# Mutating a minibinder against the chaperone TorD

The target is the molecular chaperone TorD from Azospirillum.

Target sequence: MSPPRQGGVPVTNRTGSGGLDPGATAEGLRLLAHLHAEEPTPALLEALRNAPVARGPLALDRDDALQAAALVDEVVSDLPERITRRSLTPLSADFAAIHRSGELRACPTEGSWLDEELRADAAASLSRWRSGLETELRRSPLDRLPDDHVAAELALLAALLDGGRMIDAVRFLDRHPLRWVPDFCSRVATRCREPFFAGIAILTNALLDDLRDRLGEACGQPRPAEDGTDVRRRRRWTEGRFPRACTCDP

Starting binder sequence: MTEKDKENLKILNKLAKMSYEERKEYLKKMSAEELKELDDFLYKNREELAKPDDQIVSFHYVYRAYKKA

The predicted pose of the binder on its target:
Amino acid sequence: MSPPRQGGVPVTNRTGSGGLDPGATAEGLRLLAHLHAEEPTPALLEALRNAPVARGPLALDRDDALQAAALVDEVVSDLPERITRRSLTPLSADFAAIHRSGELRACPTEGSWLDEELRADAAASLSRWRSGLETELRRSPLDRLPDDHVAAELALLAALLDGGRMIDAVRFLDRHPLRWVPDFCSRVATRCREPFFAGIAILTNALLDDLRDRLGEACGQPRPAEDGTDVRRRRRWTEGRFPRACTCDP
Amino acid sequence: MTEKDKENLKILNKLAKMSYEERKEYLKKMSAEELKELDDFLYKNREELAKPDDQIVSFHYVYRAYKKA
């Protein structure tokens, strides 16, 4: 008896740095944006059950992403056949606990991770990026979030990729998400009780890290060696926890 | 550090070197009591035990194994 064949399994983007698929990456970014924007809903988790993370664009060819994807899919597969808001109470409670209280909470906005003197410049920069994409941005429930919310920044990056604006995607990555989202994700992963959010955080960090390298190769825009900021954040993510607390109040 | 804490740290370090499938098989062999003790240790010490992503993933596999036991 032959092993079963996976005749209907979609082709996933699991190639190395030279295999950038902007459309698939944008789909992954939008999924992560939705997962960071609010507590999980039954509809979202039903969608994940039907399209597991390990078989989609977030299953990057790196150990951290593969293990995190498997962890997320395992949590979803263990949910009751009928997913209700009651069955999601532990996930909803963990989402709130991760973001709301304690000096080590994971604040989901860029401004919360910046020294005071940097906040106005970052906000002005985000406003300019959004103005430049007014026709490319999709209307969505995410429109109600602050421009510097992690979900809003991920969605903006996805719009740049959909528009074929690869050099702009590099510039936006270096200016905004890569300066704070890895630290945010590290805090989520170490603070959460439920494995689901650790997996989402690890996948978010892995996708941004992989995307920057792939875009750098495709566009001839290597990471800035002399700044060192992205190199230090990559090392802290892999070698230890983020040392600085975010500054937001609940 | 108690002797139990030292044993739990040893188990954690072993899990960190395993593949995903190896971790699952190792954790399946632990009793519910052992899993609870390891999970409580990891959660209590999570800020001090922040490590590479594989170790963070191992924390959450222990939680999963305990909850299923």
């Amino acid at each position: 008896m032959s092993p079963p064949r996976q005749g209907g399994v979609p082709v996933t983007n699991r190639t190395g740095s030279g295999g950038l698929d902007p459309g698939a990456t944008a789909e992954g970014l939008r999924l992560l944006a939705h997962l960071h924007a609010e507590e999980p809903t039954p509809a979202l988790l039903e969608a994940l059950r039907n399209a597991p993370v390990a078989r989609g664009p977030l299953a990057l060819d790196r150990d951290d992403a593969l293990q995190a994807a498997a962890l997320v899919d395992e949590v979803v597969s263990d949910l009751p056949e009928r997913i209700t808001r009651r069955s999601l109470t532990p996930l909803s409670a963990d989402f709130a606990a991760i973001h709301r209280s304690g000096e080590l909470r994971a604040c989901p906005t860029e401004g919360s991770w910046l020294d005071e003197e940097l906040r106005a410049d970052a906000a002005a920069s985000l406003s300019r990026w959004r103005s430049g994409l007014e026709t490319e941005l999709r209307r969505s429930p995410l429109d109600r979030l602050p421009d510097d919310h992690v979900a809003a920044e991920l969605a903006l990056l996805a719009a740049l990729l959909d528009g074929g604006r690869m050099i702009d995607a590099v510039r936006f990555l270096d200016r905004h998400p890569l300066r704070w989202v890895p630290d945010f994700c590290s805090r989520v992963a170490t603070r959460c009780r439920e494995p689901f959010f650790a997996g989402i955080a690890i996948l978010t960090n892995a996708l941004l890290d992989d995307l920057r390298d792939r875009l750098g190769e495709a566009c001839g825009q290597p990471r800035p060696a002399e700044d060192g900021t992205d190199v230090r954040r990559r090392r802290r993510w892999t070698e230890g926890r983020f040392p600085r607390a975010c500054t937001c109040d609940p | 550090m108690t002797e139990k804490d030292k044993e739990n740290l040893k188990i954690l370090n072993k899990l960190a070197k395993m593949s995903y499938e190896e971790r699952k098989e190792y954790l399946k062999k632990m009793s519910a009591e052992e899993l609870k003790e390891l999970d409580d240790f990891l959660y209590k010490n999570r800020e001090e035990l922040a490590k590479p992503d594989d170790q963070i993933v191992s924390f959450h596999y222990v939680y999963r194994a305990y909850k299923k036991a």

All structures and binding effects here are inferred by computation, not observed in experiments.

## p.Lys51Thr

The binder's Lys51 lies in a loop and only grazes the target's Trp237 and Thr238. Is p.Lys51Thr expected to increase affinity over the parent, meaning the best design so far?

No, essentially no change is expected. Thr51 rests against the target's Arg241, and contacts shift elsewhere with no apparent net benefit. The starting design remains the parent.

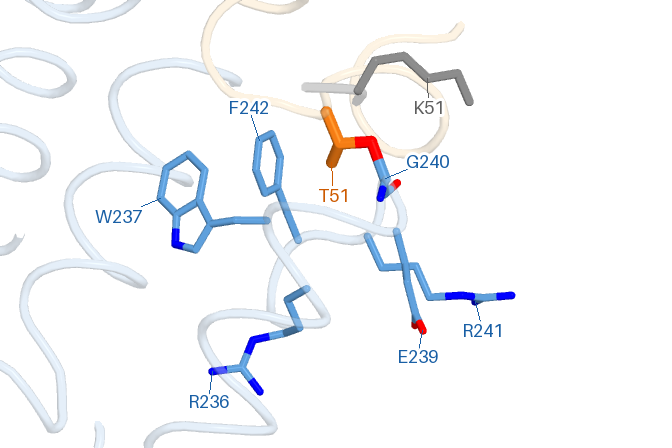
The site of p.Lys51Thr, with the old side chain in gray, the new one in orange, and target residues including Trp237 and Arg241 in blue. In every panel, a dashed line is a polar contact in that particular model; some don't hold up in repeat predictions, and the text doesn't count them.

## p.Arg46Leu

Arg46, in the binder's third helix, lightly touches the target's Thr190 and Arg191. Would the p.Arg46Leu mutant be expected to bind less well than the parent?

Yes, far weaker binding is predicted, and the parent stays. The mutant cannot be placed reliably on the target, so contacts offer no explanation. One possibility is that a purely hydrophobic side chain suits these polar surroundings poorly.

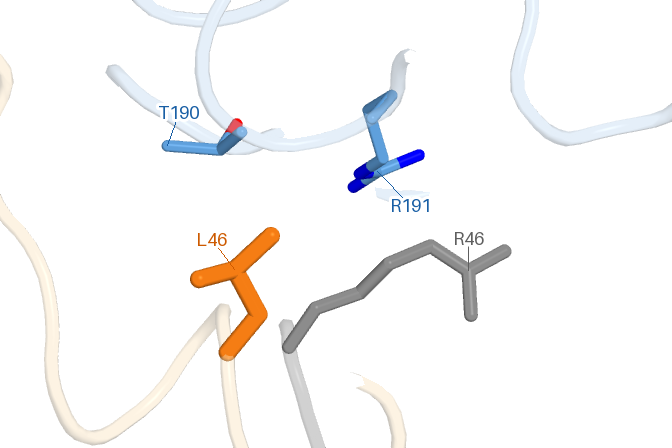
The p.Arg46Leu mutation beside the target's Thr190 and Arg191.

## p.His60Thr

His60, in the binder's fourth helix, nestles among the target's Leu71, Cys192, Pro195 and Ala198. Is predicted binding increased, decreased or unchanged by p.His60Thr?

It is decreased, and the mutation is dropped. No dependable bound structure emerges, but threonine is probably too short to fill the largely nonpolar space that the histidine ring occupies.

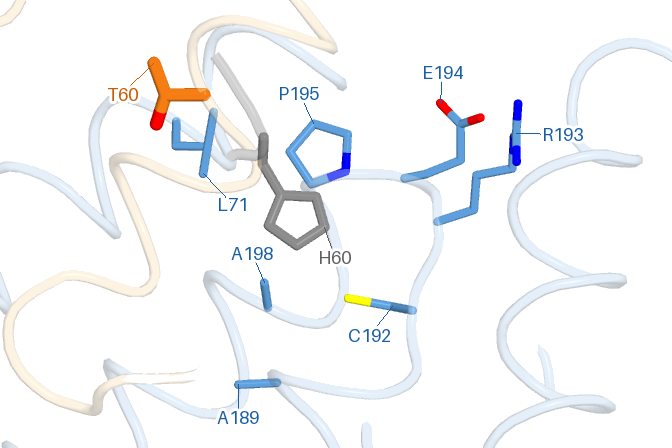
The p.His60Thr mutation with target residues including Leu71, Cys192, Pro195 and Ala198.

## p.Asp53Thr and p.Phe59Arg

In the binder's fourth helix, Asp53 touches and hydrogen-bonds to the target's Trp237, and lies against the target's similarly charged Asp64. The binder's Phe59 makes no lasting contact. What do p.Asp53Thr and p.Phe59Arg together do to predicted affinity?

They raise predicted affinity greatly, and this mutant becomes the parent. Thr53 sits against the target's Asp64 and Ile202, while Arg59 hydrogen-bonds to the target backbone at Ala189 and Thr190. Relief of charge repulsion and the new hydrogen bonds may both help, but neither mutation can be credited alone.

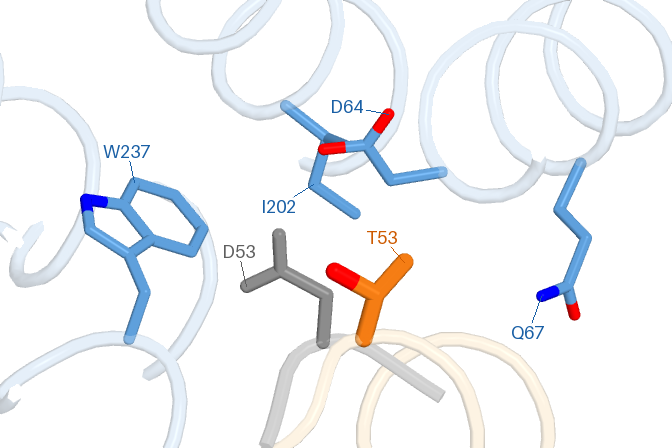
The p.Asp53Thr mutation among the target's Asp64, Gln67, Ile202 and Trp237.

## p.Ala50Val and p.Tyr63Glu

The binder's loop residue Ala50 has no steady partner. Its Tyr63, in the fourth helix, lies across the target's Arg193, Glu194 and Pro195 and hydrogen-bonds to Glu194. Is the mutant with p.Ala50Val and p.Tyr63Glu expected to be a better binder than the parent?

No, it is predicted to be a far poorer one and is set aside. Its position on the target is uncertain. Glutamate plausibly hurts by removing an aromatic surface and bringing negative charge near the target's Glu194, although the valine may contribute.

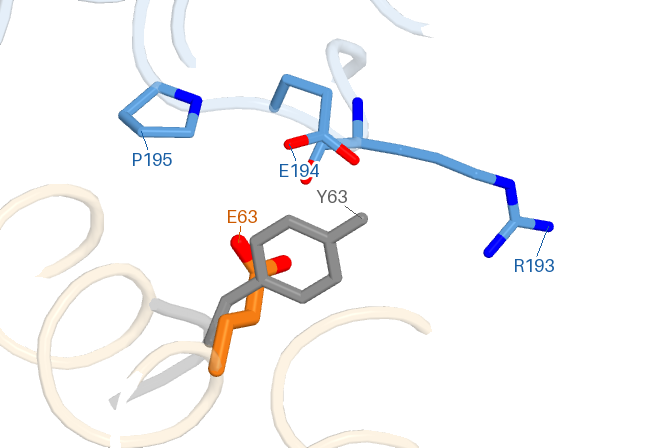
The p.Tyr63Glu mutation beside the target's Arg193, Glu194 and Pro195.

## p.Pro52Ser

Pro52, in the loop before the binder's fourth helix, just brushes the target's Trp237 and Thr238. Should one worry that p.Pro52Ser might wreck binding?

No, it is predicted to enhance binding, and the mutant becomes the parent. Ser52 makes no steady target contact, and the binder's Lys51 loses its contact with the target's Gly240, so the contacts do not explain the gain. Removing proline's backbone restraint may let the loop settle more comfortably.

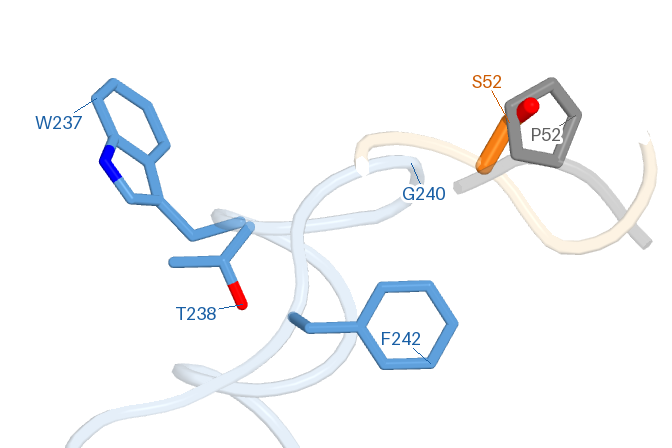
The p.Pro52Ser mutation with the target's Trp237, Thr238, Gly240 and Phe242.

## p.Ala50Met

In this parent, the loop residue Ala50 rests on the target's Thr190. Is p.Ala50Met expected to increase affinity?

No, about the same affinity is expected, so alanine stays. Met50 touches the same threonine and finds no further partner, which suggests that its extra length adds little.

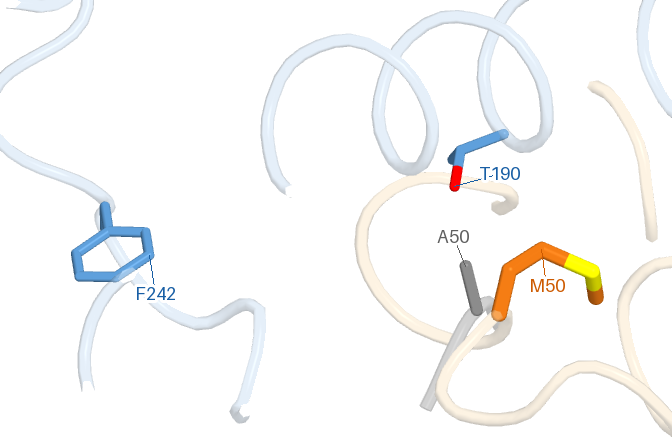
The p.Ala50Met mutation near the target's Thr190 and Phe242.

## p.Tyr63Leu

The binder's Tyr63 still covers the target's Arg193, Glu194 and Pro195, with a hydrogen bond to Glu194. Would the p.Tyr63Leu mutant be expected to bind less well than the parent?

Yes, weaker binding is predicted, and tyrosine is kept. Leu63 reaches only the target's Pro195, and a new salt bridge from the binder's Lys67 to the target's Glu194 apparently cannot compensate. This target loop seems to prefer a broad ring with a polar tip, which neither leucine nor glutamate supplies.

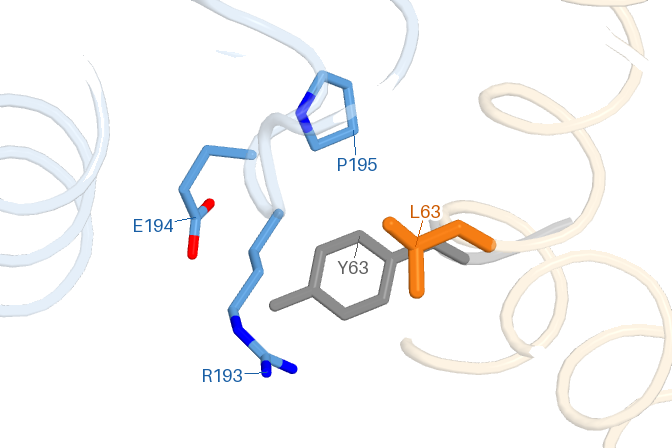
The p.Tyr63Leu mutation alongside the target's Arg193, Glu194 and Pro195.

## p.Ser58Ala and p.Arg59Phe

In the binder's fourth helix, Ser58 has no regular target contact. Its neighbor Arg59 hydrogen-bonds to the target backbone at Ala189 and Thr190, close to the target's positively charged Arg193. With p.Ser58Ala and p.Arg59Phe, is predicted binding increased, decreased or unchanged?

It is decreased, and neither mutation is kept. Neither Ala58 nor Phe59 engages the target steadily. Losing arginine's hydrogen bonds is the likeliest cause, in keeping with the earlier gain when Arg59 arrives, although an effect of Ala58 cannot be excluded.

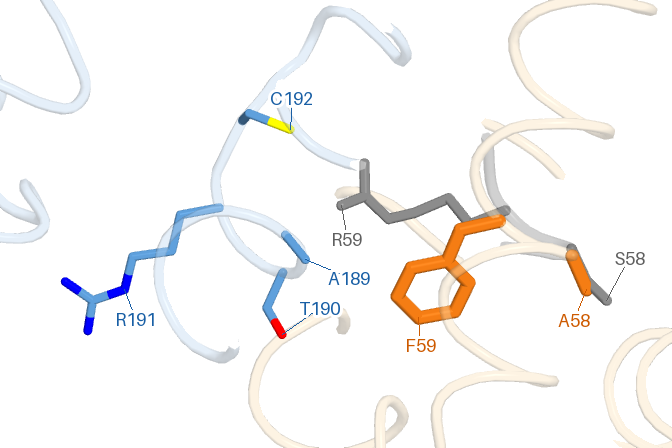
The p.Arg59Phe and p.Ser58Ala mutations with the target's Ala189, Thr190, Arg191 and Cys192.

## p.His60Ile

The parent's His60 now hydrogen-bonds to the target backbone at Ala189 and fits against the target's Cys192, Pro195 and Ala198. What is p.His60Ile expected to do to affinity?

It lowers predicted affinity sharply, so histidine stays. Ile60 touches the target's Leu71 and Pro195 but gives up the other contacts, including the hydrogen bond. Threonine and isoleucine both branch close to the backbone and both fare poorly, so the site probably needs histidine's flat shape and hydrogen-bonding reach.

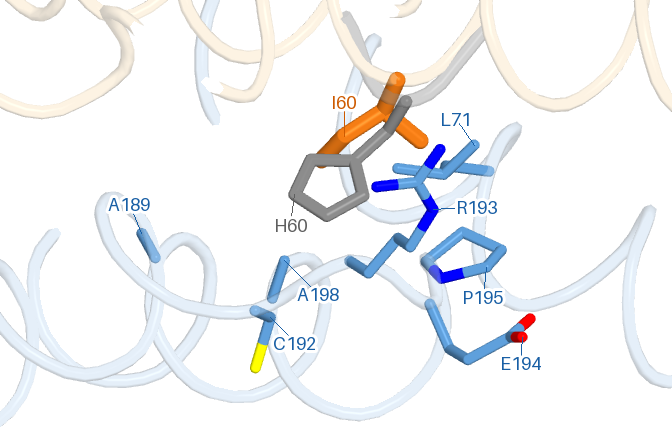
The p.His60Ile mutation amid target residues including Leu71, Ala189, Cys192, Pro195 and Ala198.

## p.Arg23Tyr and p.Glu47Gln

Arg23, in the binder's second helix, hydrogen-bonds to the target's Gln67. Glu47, in its third, lies against the target's Arg191 and forms a salt bridge with it. Is combining p.Arg23Tyr and p.Glu47Gln expected to give a better binder than the parent?

No, the prediction is a poorer binder, and the parent is retained. Tyr23 has no steady target contact, while Gln47 leaves the target's Arg191 for its Leu104. Each mutation removes a polar interaction, so either or both could be responsible.

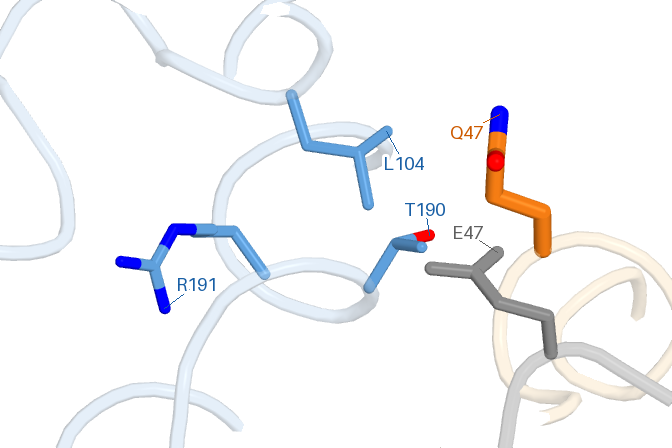
The p.Glu47Gln mutation near the target's Leu104, Thr190 and Arg191.

## p.Tyr43Trp and p.Glu47Leu

Along the binder's third helix, Tyr43 leans on the target's Arg193, and Glu47 pairs with the target's Arg191. Is there reason to fear that p.Tyr43Trp with p.Glu47Leu might ruin binding?

No, the pair seems to leave predicted binding alone, and the parent stays. Trp43 touches the target's Cys192 as well as Arg193, while Leu47 remains against the target's Arg191 without a salt bridge. That bridge may be dispensable, or the larger ring may offset its loss.

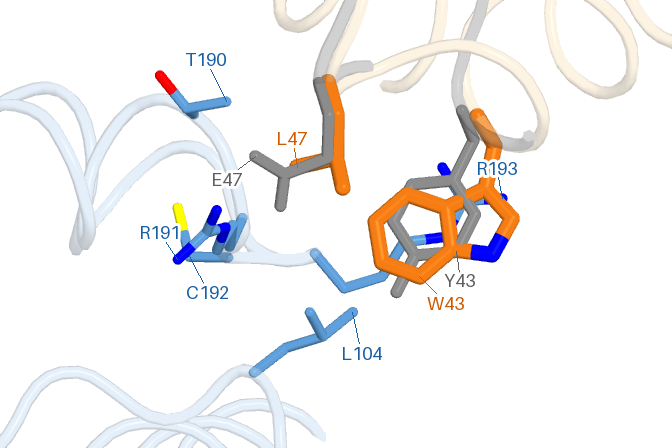
The p.Tyr43Trp and p.Glu47Leu mutations with target residues including Arg191, Cys192 and Arg193.

## p.Lys24Ala

Lys24, in the binder's second helix, forms a salt bridge with the target's Glu74. Is p.Lys24Ala expected to increase affinity?

No, little or no change is expected, and lysine is kept. Ala24 has no lasting target contact. The bridge may be worth little because charged groups must shed water to pair, and because other binder residues also engage this glutamate.

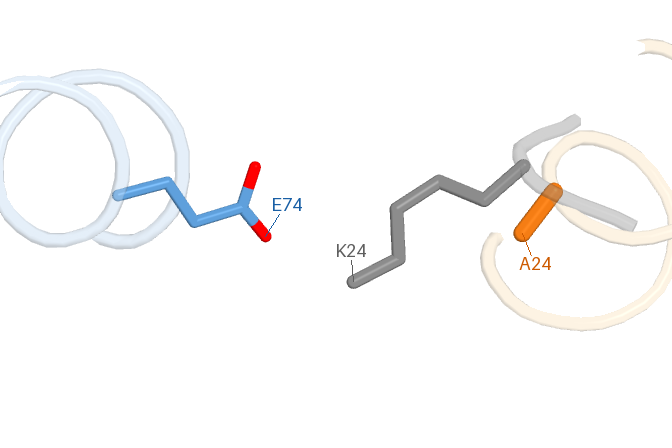
The p.Lys24Ala mutation and the target's Glu74.

## p.Tyr61Leu

Tyr61, in the binder's fourth helix, presses against the target's Leu71. Would the p.Tyr61Leu mutant be expected to bind less well than the parent?

No, better binding is predicted, and this mutant becomes the parent. Leu61 only skims the target's Leu71, whose backbone gains a hydrogen bond from the binder's Tyr20. Meanwhile, the binder's Arg64 loses its salt bridge to the target's Glu74. The smaller side chain may let neighboring helices fit more closely, though these mixed changes do not settle the reason.

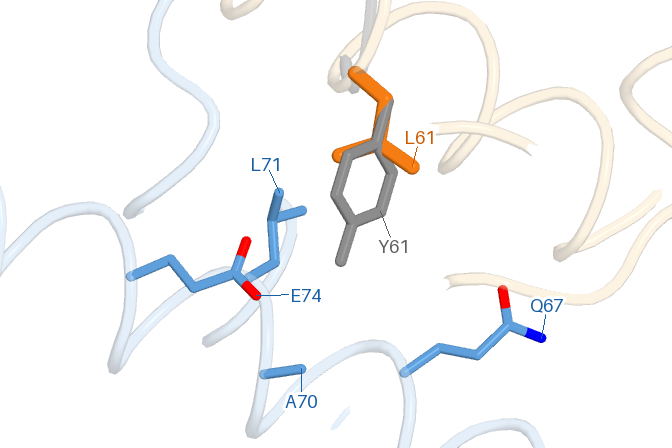
The p.Tyr61Leu mutation beside the target's Gln67, Ala70, Leu71 and Glu74.

## p.Ser52Tyr

The binder's loop residue Ser52 has no consistent contact with the target. Is predicted binding increased, decreased or unchanged by p.Ser52Tyr?

It is essentially unchanged, so serine stays. Tyr52 makes only glancing contact with the target's Gly240. That such different side chains perform alike suggests that the earlier gain here comes from removing proline.

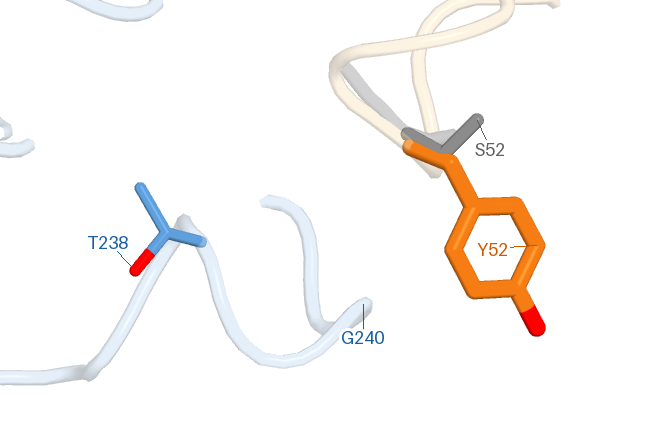
The p.Ser52Tyr mutation near the target's Thr238 and Gly240.

## p.Asp39Glu and p.Arg46Asn

In the binder's third helix, Asp39 forms a salt bridge with the target's Arg193, and Arg46 now rests on the target's Arg191. What are p.Asp39Glu and p.Arg46Asn expected to do to affinity?

They leave predicted affinity about where it is and are not carried forward. Glu39 preserves the salt bridge, while Asn46 touches the target's Thr190 and hydrogen-bonds to its backbone. Given leucine's poor showing in an earlier parent, binder position 46 may need polarity more than arginine itself, though asparagine is not tested alone.

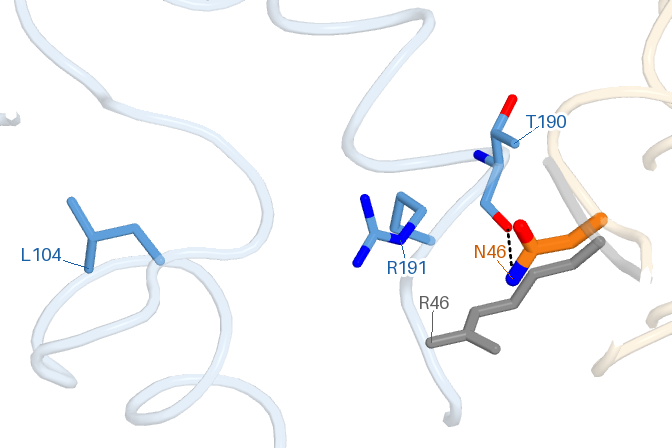
The p.Arg46Asn mutation with the target's Leu104, Thr190 and Arg191.

## p.Ala50Ser

The binder's loop residue Ala50 still sits against the target's Thr190. Is the p.Ala50Ser mutant expected to be a better binder than the parent?

No, they are predicted to be on par, and the parent stands. Ser50 keeps the same contact, as methionine does, so this contact appears fairly indifferent to size and polarity.

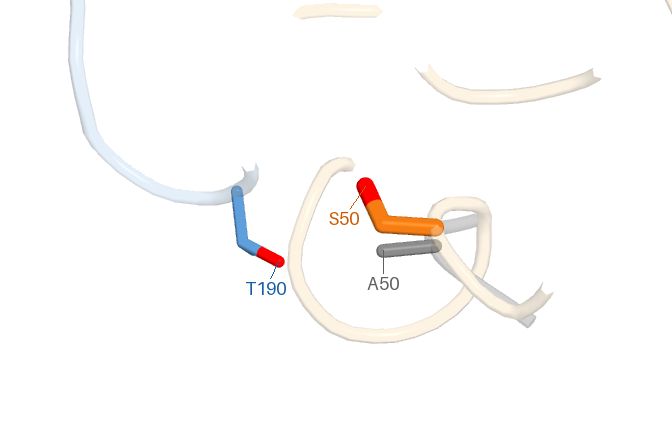
The p.Ala50Ser mutation next to the target's Thr190.

## p.Pro52Ser, p.Asp53Thr, p.Phe59Arg and p.Tyr61Leu together

The best design in the series carries these four mutations. It is predicted to bind far better than the starting design, and its interface is modelled with confidence.

Its sequence: MTEKDKENLKILNKLAKMSYEERKEYLKKMSAEELKELDDFLYKNREELAKSTDQIVSRHLVYRAYKKA

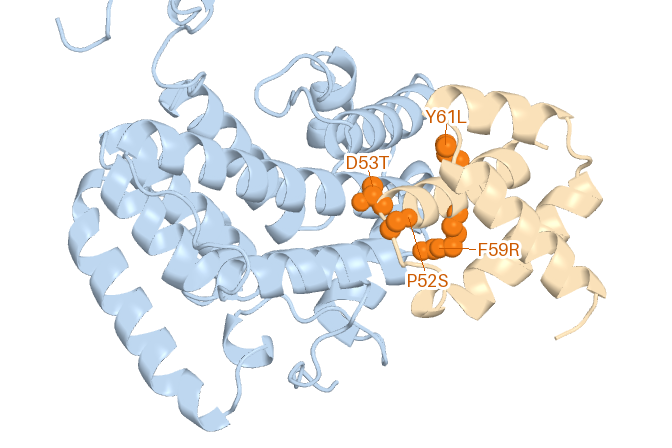
The whole complex, with the target in pale blue, the binder in pale orange, and side chains that differ from the start as orange spheres.

## What TorD wants from a binder

The predictions favor an interface built on the binder's fourth helix, facing the target from Ala189 to Ala198. They prefer histidine at binder position 60, where it combines close packing with a backbone hydrogen bond, and tyrosine at 63, spread over the target's Arg193 to Pro195. They also favor arginine at 59, donating hydrogen bonds to the target backbone, together with a small, neutral threonine at 53 beside the target's Asp64, though that evidence comes from paired mutations.

Around this core, the predictions favor leucine over tyrosine at binder position 61, serine or tyrosine over proline at 52, a polar side chain at 46 and possibly arginine at 23. The binder's Tyr20, Arg64 and Lys68 engage the target helix bearing Glu74 and Asp78 in the model, but no mutant tests them. The single mutations at binder positions 24, 50 and 51 make little predicted difference.

The predictions argue against threonine or isoleucine at binder position 60, loss of the ring at 63 and leucine at 46. More tentatively, they disfavor acidic side chains facing the target's Asp64 or Glu194.